# Fitting a minibinder to an acyl carrier protein

The surface this binder covered was a strip of helix and the loop beside it, on an acyl carrier protein from an unclassified Paenibacillus. Nonpolar side chains ran along the helix, with charged ones around the edges. The binder, 83 residues long, faced this patch with two helices.

Target sequence: MSHNVEEQIGLIVKESLGLDAVPCASEKDAPLKQYGMDSVAMIRMAVAVEKCFRLKFKGRDLLEKNFATIAAIEKLVWIKLEDAAAVKSAAGGGFE

Starting binder: STRRERRAAFRRRLRAFYELLFDRALAWGEPAEEVLERYQDAIVDSFESRFRSEEDREDFLLLNFRFAQRLRRRVAEARRRRA

Co-folded model of the target and the binder:
Amino acid sequence: MSHNVEEQIGLIVKESLGLDAVPCASEKDAPLKQYGMDSVAMIRMAVAVEKCFRLKFKGRDLLEKNFATIAAIEKLVWIKLEDAAAVKSAAGGGFE
Amino acid sequence: STRRERRAAFRRRLRAFYELLFDRALAWGEPAEEVLERYQDAIVDSFESRFRSEEDREDFLLLNFRFAQRLRRRVAEARRRRA
């Protein structure tokens, strides 16, 4: 379910930025720089997101804009999950 | 800030990045080259705004090379222990 993805991203953000609490849903568009986000934290988040969702980012994914807000991270995750599903579909369809 | 102070800051920042890359390599069971291919450009790009001189860039390049070599050794050693 989509709220499970958002919930996991919130936990990753909390841990990666050292926050006291998971940001609430109303804060999904809040700039993470307000919580101390920098490039080290961005890479920490990227590594955690890869582990959590079993994704592998490329260098072009690792842009500050993609990690600027919880909403942006969620969008990136969904794009990567959908790309992975499409690749599996194409590979499986090769037998038809 | 002086060149020496900036170089020390570069070293601290690179250490933080490369510890993350080490953890990443171990978590996925990958050689260091795989992690460097995916992440090193983002690390390098994050330093571009921090150079005040060509000497800063040279200091960074040397430090980054040494950290990458250490990552390769650490990951290879860790993988041998787990194999």

Every structure here was predicted, and every verdict on binding was computed from those structures rather than measured. Each mutant was built on, and compared with, the best design so far, called the reference.

## The charged rim

The first mutant was R24Y+S46Q. The binder's Arg24 had lain against the target's Val47 and formed a salt bridge with Glu50, while the binder's Ser46 only grazed the target's Ser39. The result was a large predicted loss. The model could not place the mutant reliably, so there were no new contacts to read and no way to divide the blame.

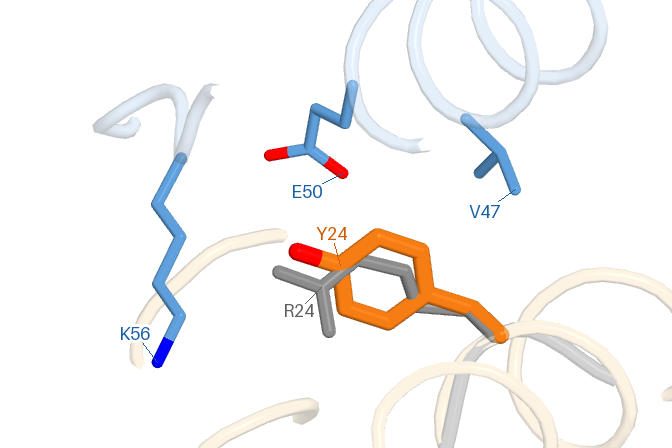
R24Y laid onto the reference pose near Val47, Glu50 and Lys56, with the old side chain gray, the new one orange and target residues blue. Only one of the repeated predictions is pictured each time, with dashes for its possible hydrogen bonds; the description keeps to bonds found in a majority of the models.

A16M+E30D changed the binder's Ala16, which brushed the target's Val40, and Glu30, which paired with the target's Lys56. By the model, this mutant was less likely to bind. Its pose was uncertain. Aspartate keeps the charge but has less reach, and methionine needs more room than alanine, so either could have mattered.

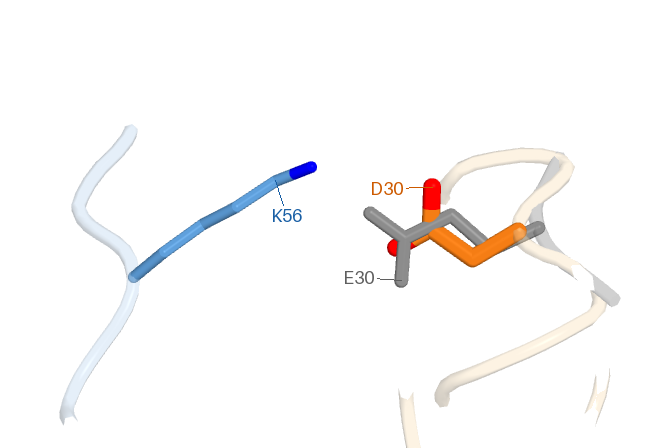
E30D beside the target's Lys56.

R13F+R24I replaced two binder arginines: Arg13, which hydrogen-bonded to the target's Ser39 and leaned on Val40, and Arg24, the partner of the target's Glu50. Predicted binding fell sharply, and no dependable pose emerged. Neither replacement could supply the polar contacts, which may have been holding the starting design in place.

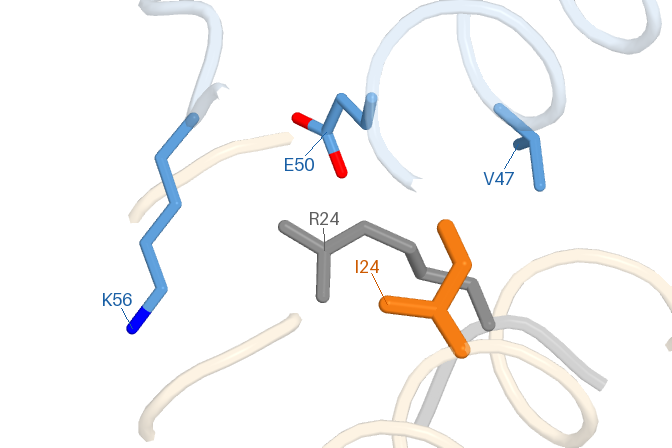
R24I with the target's Val47, Glu50 and Lys56.

In R24Y+E30Y, tyrosines took over from the residues that bridged to the target's Glu50 and Lys56. This was a predicted loss. The placement was again unreliable, perhaps because neutral rings were poor substitutes for flexible, charged side chains here.

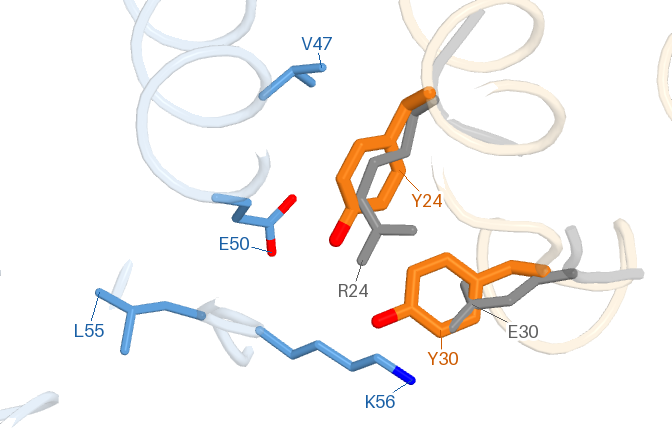
R24Y+E30Y laid onto the reference pose near the target's Val47, Glu50, Leu55 and Lys56.

## The second helix and its neighbors

F17L+R38K touched both binder helices. Phe17 had covered the target's Ser39, Val40 and Ile43. Arg38 had rested against the target's Lys56, despite their like charges, and hydrogen-bonded to the backbone of Phe57. The model rated the mutant far less likely to bind and could not settle its position. Both swaps look mild, but leucine covers less surface than phenylalanine, and lysine offers fewer ways to hydrogen-bond than arginine.

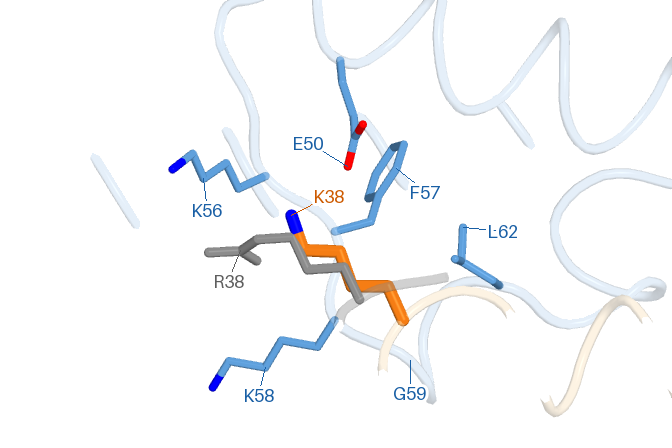
R38K among the target's Glu50, Lys56, Phe57, Lys58, Gly59 and Leu62.

Next came E30N+Y39F. The binder's Glu30 had paired with the target's Lys56, and Tyr39 had nestled among the target's Ile43, Val47, Glu50 and Leu62, with a hydrogen bond to Glu50. Predicted binding was about unchanged, and the reference stayed. However, the binder adopted a different pose, in which neither new residue kept a steady hold on the target. The tie therefore did not show that the tyrosine's hydroxyl was dispensable in the original pose.

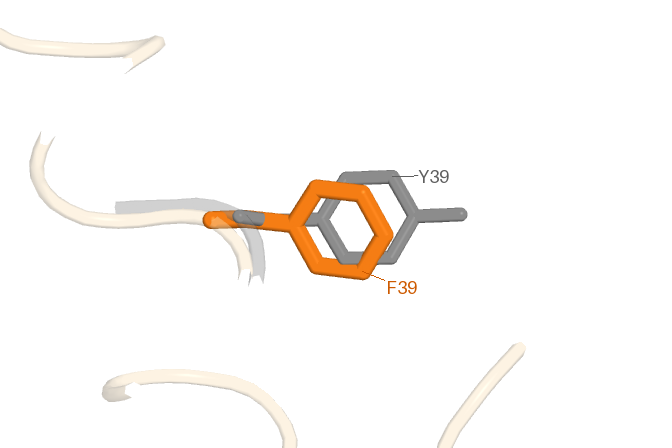
Y39F, with the old binder laid onto the new pose and no target residue close enough to draw.

R24Y was then tested alone, changing the arginine that met the target's Val47 and Glu50. It brought a large predicted loss, with no trustworthy pose. This edit was thus enough to upset the starting design. The ring may have fitted badly, or the design at this stage may have depended on that salt bridge.

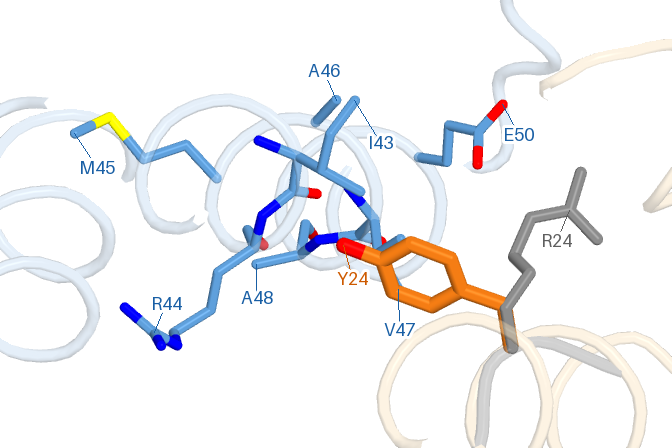
R24Y laid onto the reference pose beside the target's helix from Ile43 to Glu50.

R38S shortened the binder side chain that had reached the target's Lys56 and the Phe57 backbone. The mutant was less likely to bind, by the model, and its placement was unclear. Serine removed the like-charge pairing, but was probably too short to keep the useful contacts with that loop.

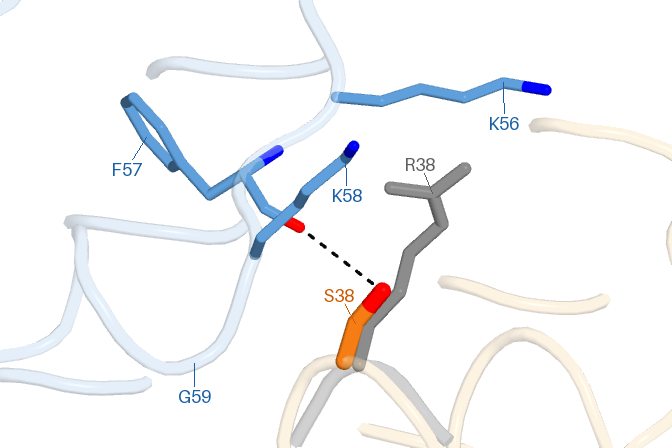
R38S near the target's Lys56, Phe57, Lys58 and Gly59.

R13A+A42L shrank the binder's contact with the target's Ser39 and Val40 and enlarged Ala42, which sat against the target's Leu62. The predicted loss was large. With no reliable pose, a missing hydrogen bond and crowding near Leu62 both remained possible causes.

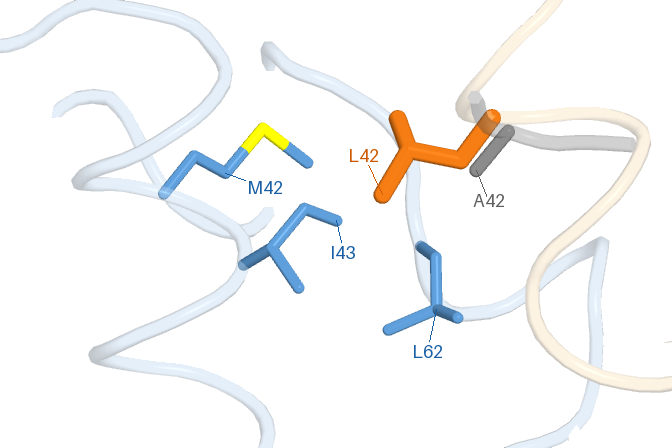
A42L near the target's Met42, Ile43 and Leu62.

## Around the target's Val40 and Ile43

R13K+F17M altered neighbors on the binder's first helix, where Arg13 had met the target's Ser39 and Val40, and Phe17 had covered those residues and Ile43. The model found this mutant far more likely to bind, and it became the reference.

Lys13 lay against Val40 without the hydrogen bond, and Met17 kept the ring's partners. Elsewhere, the binder's Ala16 closed onto Val40, Tyr39 reached the target's Ala46, and Arg38 gained a salt bridge with Glu50 while losing its close like-charge pairing with Lys56. The binder's Trp28 let go of the target's Leu55. Flexible methionine may have let the helices settle better, though neither edit was tested alone.

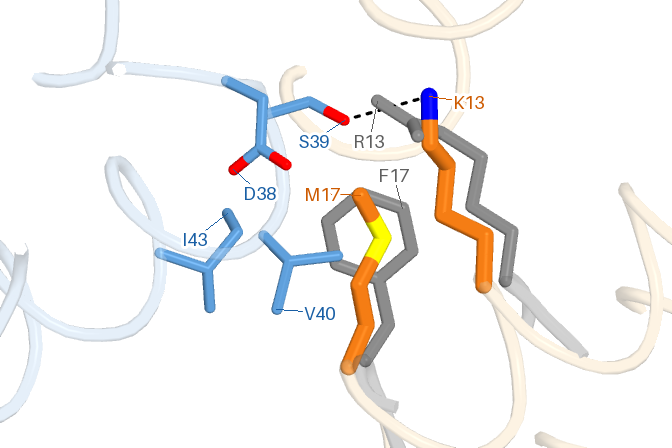
R13K+F17M with the target's Asp38, Ser39, Val40 and Ile43.

K13L+M17L revisited that pair, with Lys13 resting on the target's Val40 and Met17 spanning Ser39, Val40 and Ile43. A predicted loss followed. Leu13 only skimmed Val40, and Leu17 no longer reached Ser39. The binder's Ala16 and Leu20 also lost their hold on Val40 and Ile43, respectively. New contacts, including a hydrogen bond from Arg24 to the target's Leu55 backbone, evidently did not compensate. Branched side chains may have followed this surface less well than long, unbranched ones.

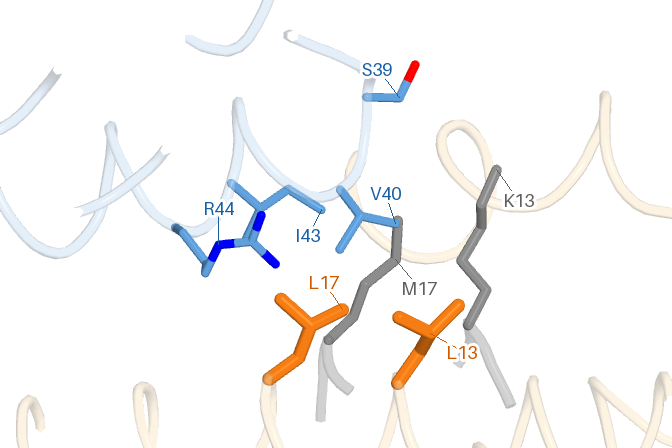
K13L+M17L facing the target's Ser39, Val40, Ile43 and Arg44.

R38Q+Y39W changed the middle of the interface. The binder's Arg38 had bridged to the target's Glu50 and leaned on Lys56, while Tyr39 hydrogen-bonded to Glu50 amid Ile43, Ala46, Val47 and Leu62. By the model, binding became less likely. The pose shifted, with Gln38 only brushing the target's loop. Trp39 kept the nonpolar contacts, but neither residue engaged Glu50, a plausible reason for the drop.

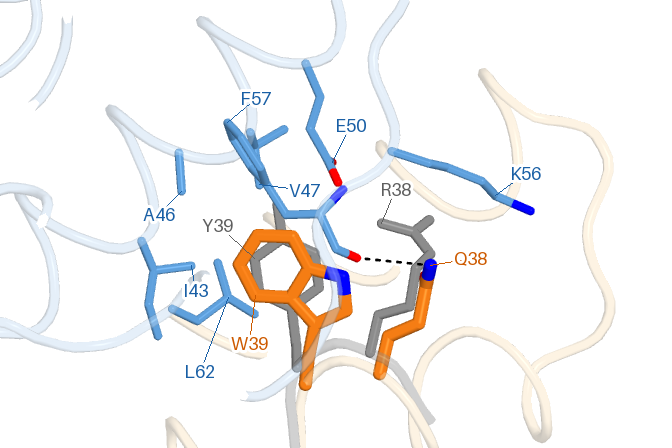
R38Q+Y39W among the target's Ile43, Ala46, Val47, Glu50, Lys56, Phe57 and Leu62.

L20M replaced the binder leucine that sat against the target's Ile43 and Arg44. It was a large predicted loss. Met20 touched the same residues, although the binder's Ala16 slipped off Val40. The contacts hardly explained a drop this big, but leucine's shape may have seated the helix more snugly.

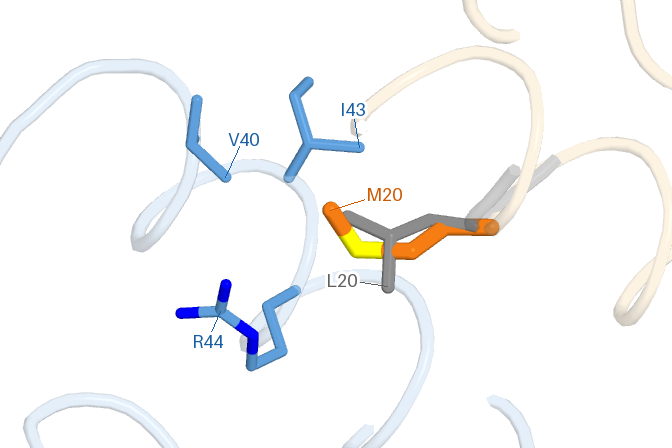
L20M with the target's Val40, Ile43 and Arg44.

## The edges of the footprint

D45R reversed a charge on the binder's second helix, where Asp45 had made no lasting contact with the target. The mutant was more likely to bind, by the model, and became the reference. Arg45 hydrogen-bonded to the backbone of the target's Leu62. Arginine has the reach and the hydrogen-bond donors that aspartate lacks, which probably let it add an anchor here.

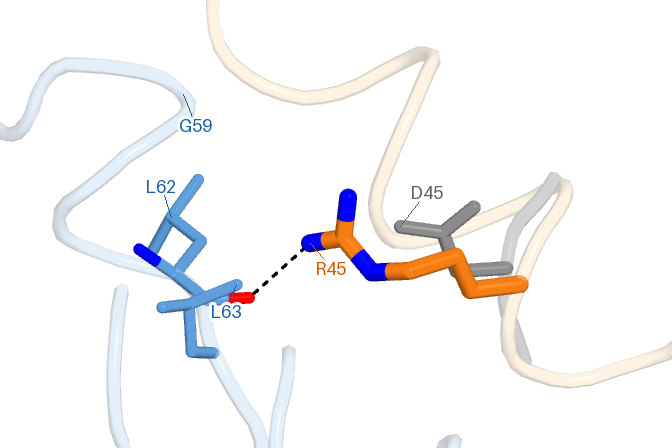
D45R near the target's Gly59, Leu62 and Leu63.

E33D+S49G changed a residue in the binder's second helix and one in the following loop, neither in steady contact with the target. This gave a predicted gain, and both edits were carried forward. The new residues stayed off the target too. The binder's Trp28 picked up contact with Glu50, while Lys13 left Val40 and Glu30 lost its bridge to Lys56. These changes did not explain the gain, which may have come from an adjustment in the binder's own shape.

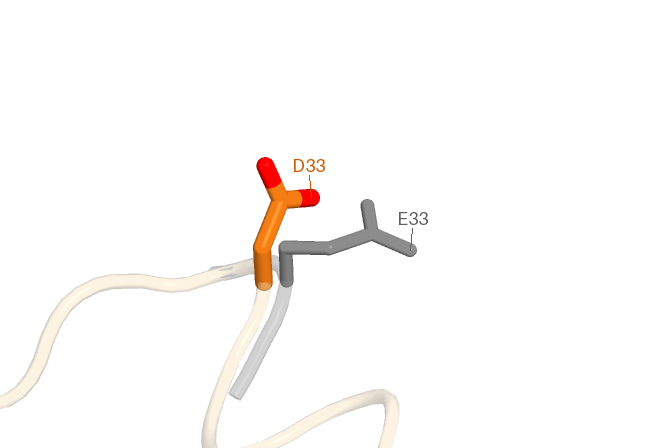
E33D, with no target residue close enough to draw.

L20T+E48V swapped the leucine on the target's Ile43 and Arg44, along with a binder loop glutamate that had no stable contact. The model gave it poorer odds of binding. Thr20 touched Ile43 and Val47 but not Arg44, and Val48 stayed clear of the target. Smaller, more polar threonine probably filled the site less well, though the loop edit could have contributed.

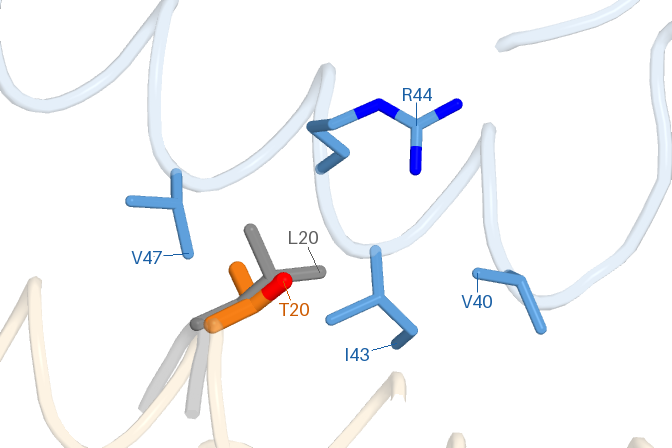
L20T with the target's Val40, Ile43, Arg44 and Val47.

## Beside the target's Lys51 and Lys56

A27E+E34R changed the binder's Ala27, which rested on the target's Lys51, and Glu34, which by now bridged to Lys56. The outcome was a predicted loss. Glu27 formed a salt bridge with Lys51, but Arg34 made no steady contact, and the binder's Trp28 lost touch with Glu50. The new ion pair apparently did not make up for what was lost.

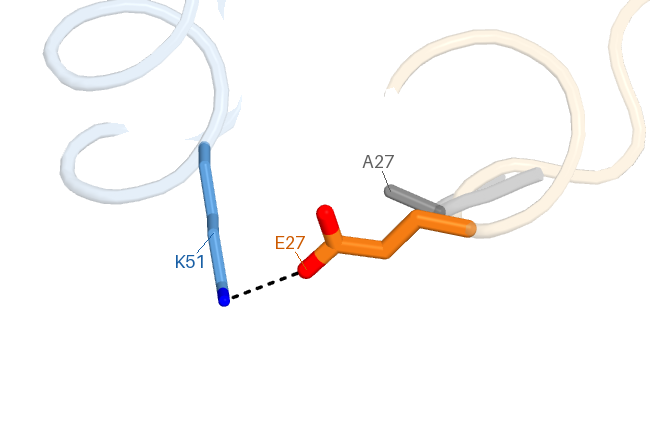
A27E beside the target's Lys51.

R24D+W28G replaced Arg24, still on the target's Val47 and bridged to Glu50, and Trp28, which lay across Glu50, Lys51 and Arg54. The prediction hardly moved, so the reference was kept. Asp24 touched Val47 but sat near the like-charged Glu50, Gly28 merely grazed Lys56, and the binder's Glu34 lost its salt bridge. The contacts did not account for this tolerance. Perhaps the interface, with Arg38 now paired to Glu50, depended less on Arg24 than the starting design had.

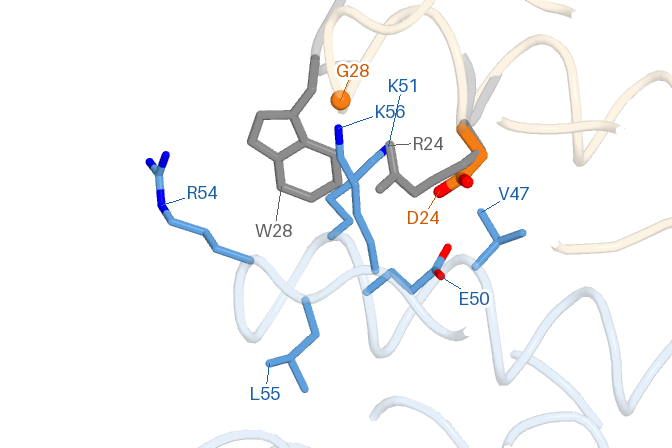
R24D+W28G near the target's Val47, Glu50, Lys51, Arg54, Leu55 and Lys56.

## What this surface favored

The best design carried R13K+F17M+E33D+D45R+S49G. It had a confidently predicted interface and was, by the model, far more likely to bind than the starting design.

Final binder: STRRERRAAFRRKLRAMYELLFDRALAWGEPADEVLERYQDAIVRSFEGRFRSEEDREDFLLLNFRFAQRLRRRVAEARRRRA

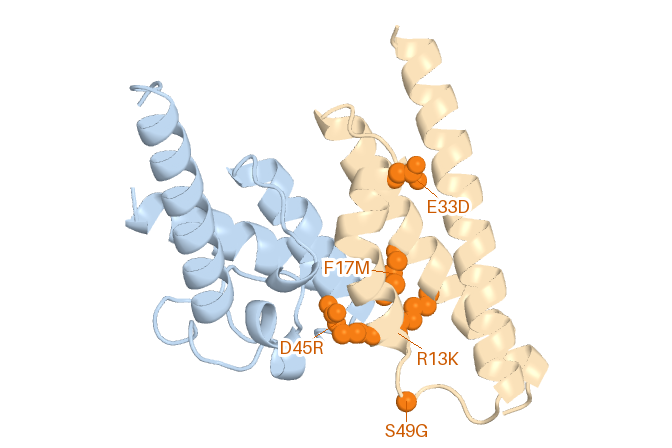
The final complex, with the target pale blue, the binder pale orange and side chains that differ from the start as orange spheres.

The predictions favored closely fitted nonpolar cover over the target's Val40, Ile43 and Val47, supplied chiefly by the binder's Ala16, Met17, Leu20 and Tyr39. Met17 did well together with Lys13, which hydrogen-bonded to the target's Ser39 in the final model. Around that core, they favored polar side chains with enough reach: the binder's Arg38 and Tyr39 to the target's Glu50, Arg38 and Arg45 to the backbone of Phe57 and Leu62, and Glu34 to Lys56. The binder's Arg24 and Trp28 covered the rim, but could be replaced together in the improved design with little predicted change.

On the binder, the clearest things to avoid were methionine at 20, serine at 38 and, at least in the starting design, tyrosine at 24. Leucine at 17, nonpolar residues at 13, threonine at 20 and arginine at 34 also accompanied predicted losses, though always alongside another edit.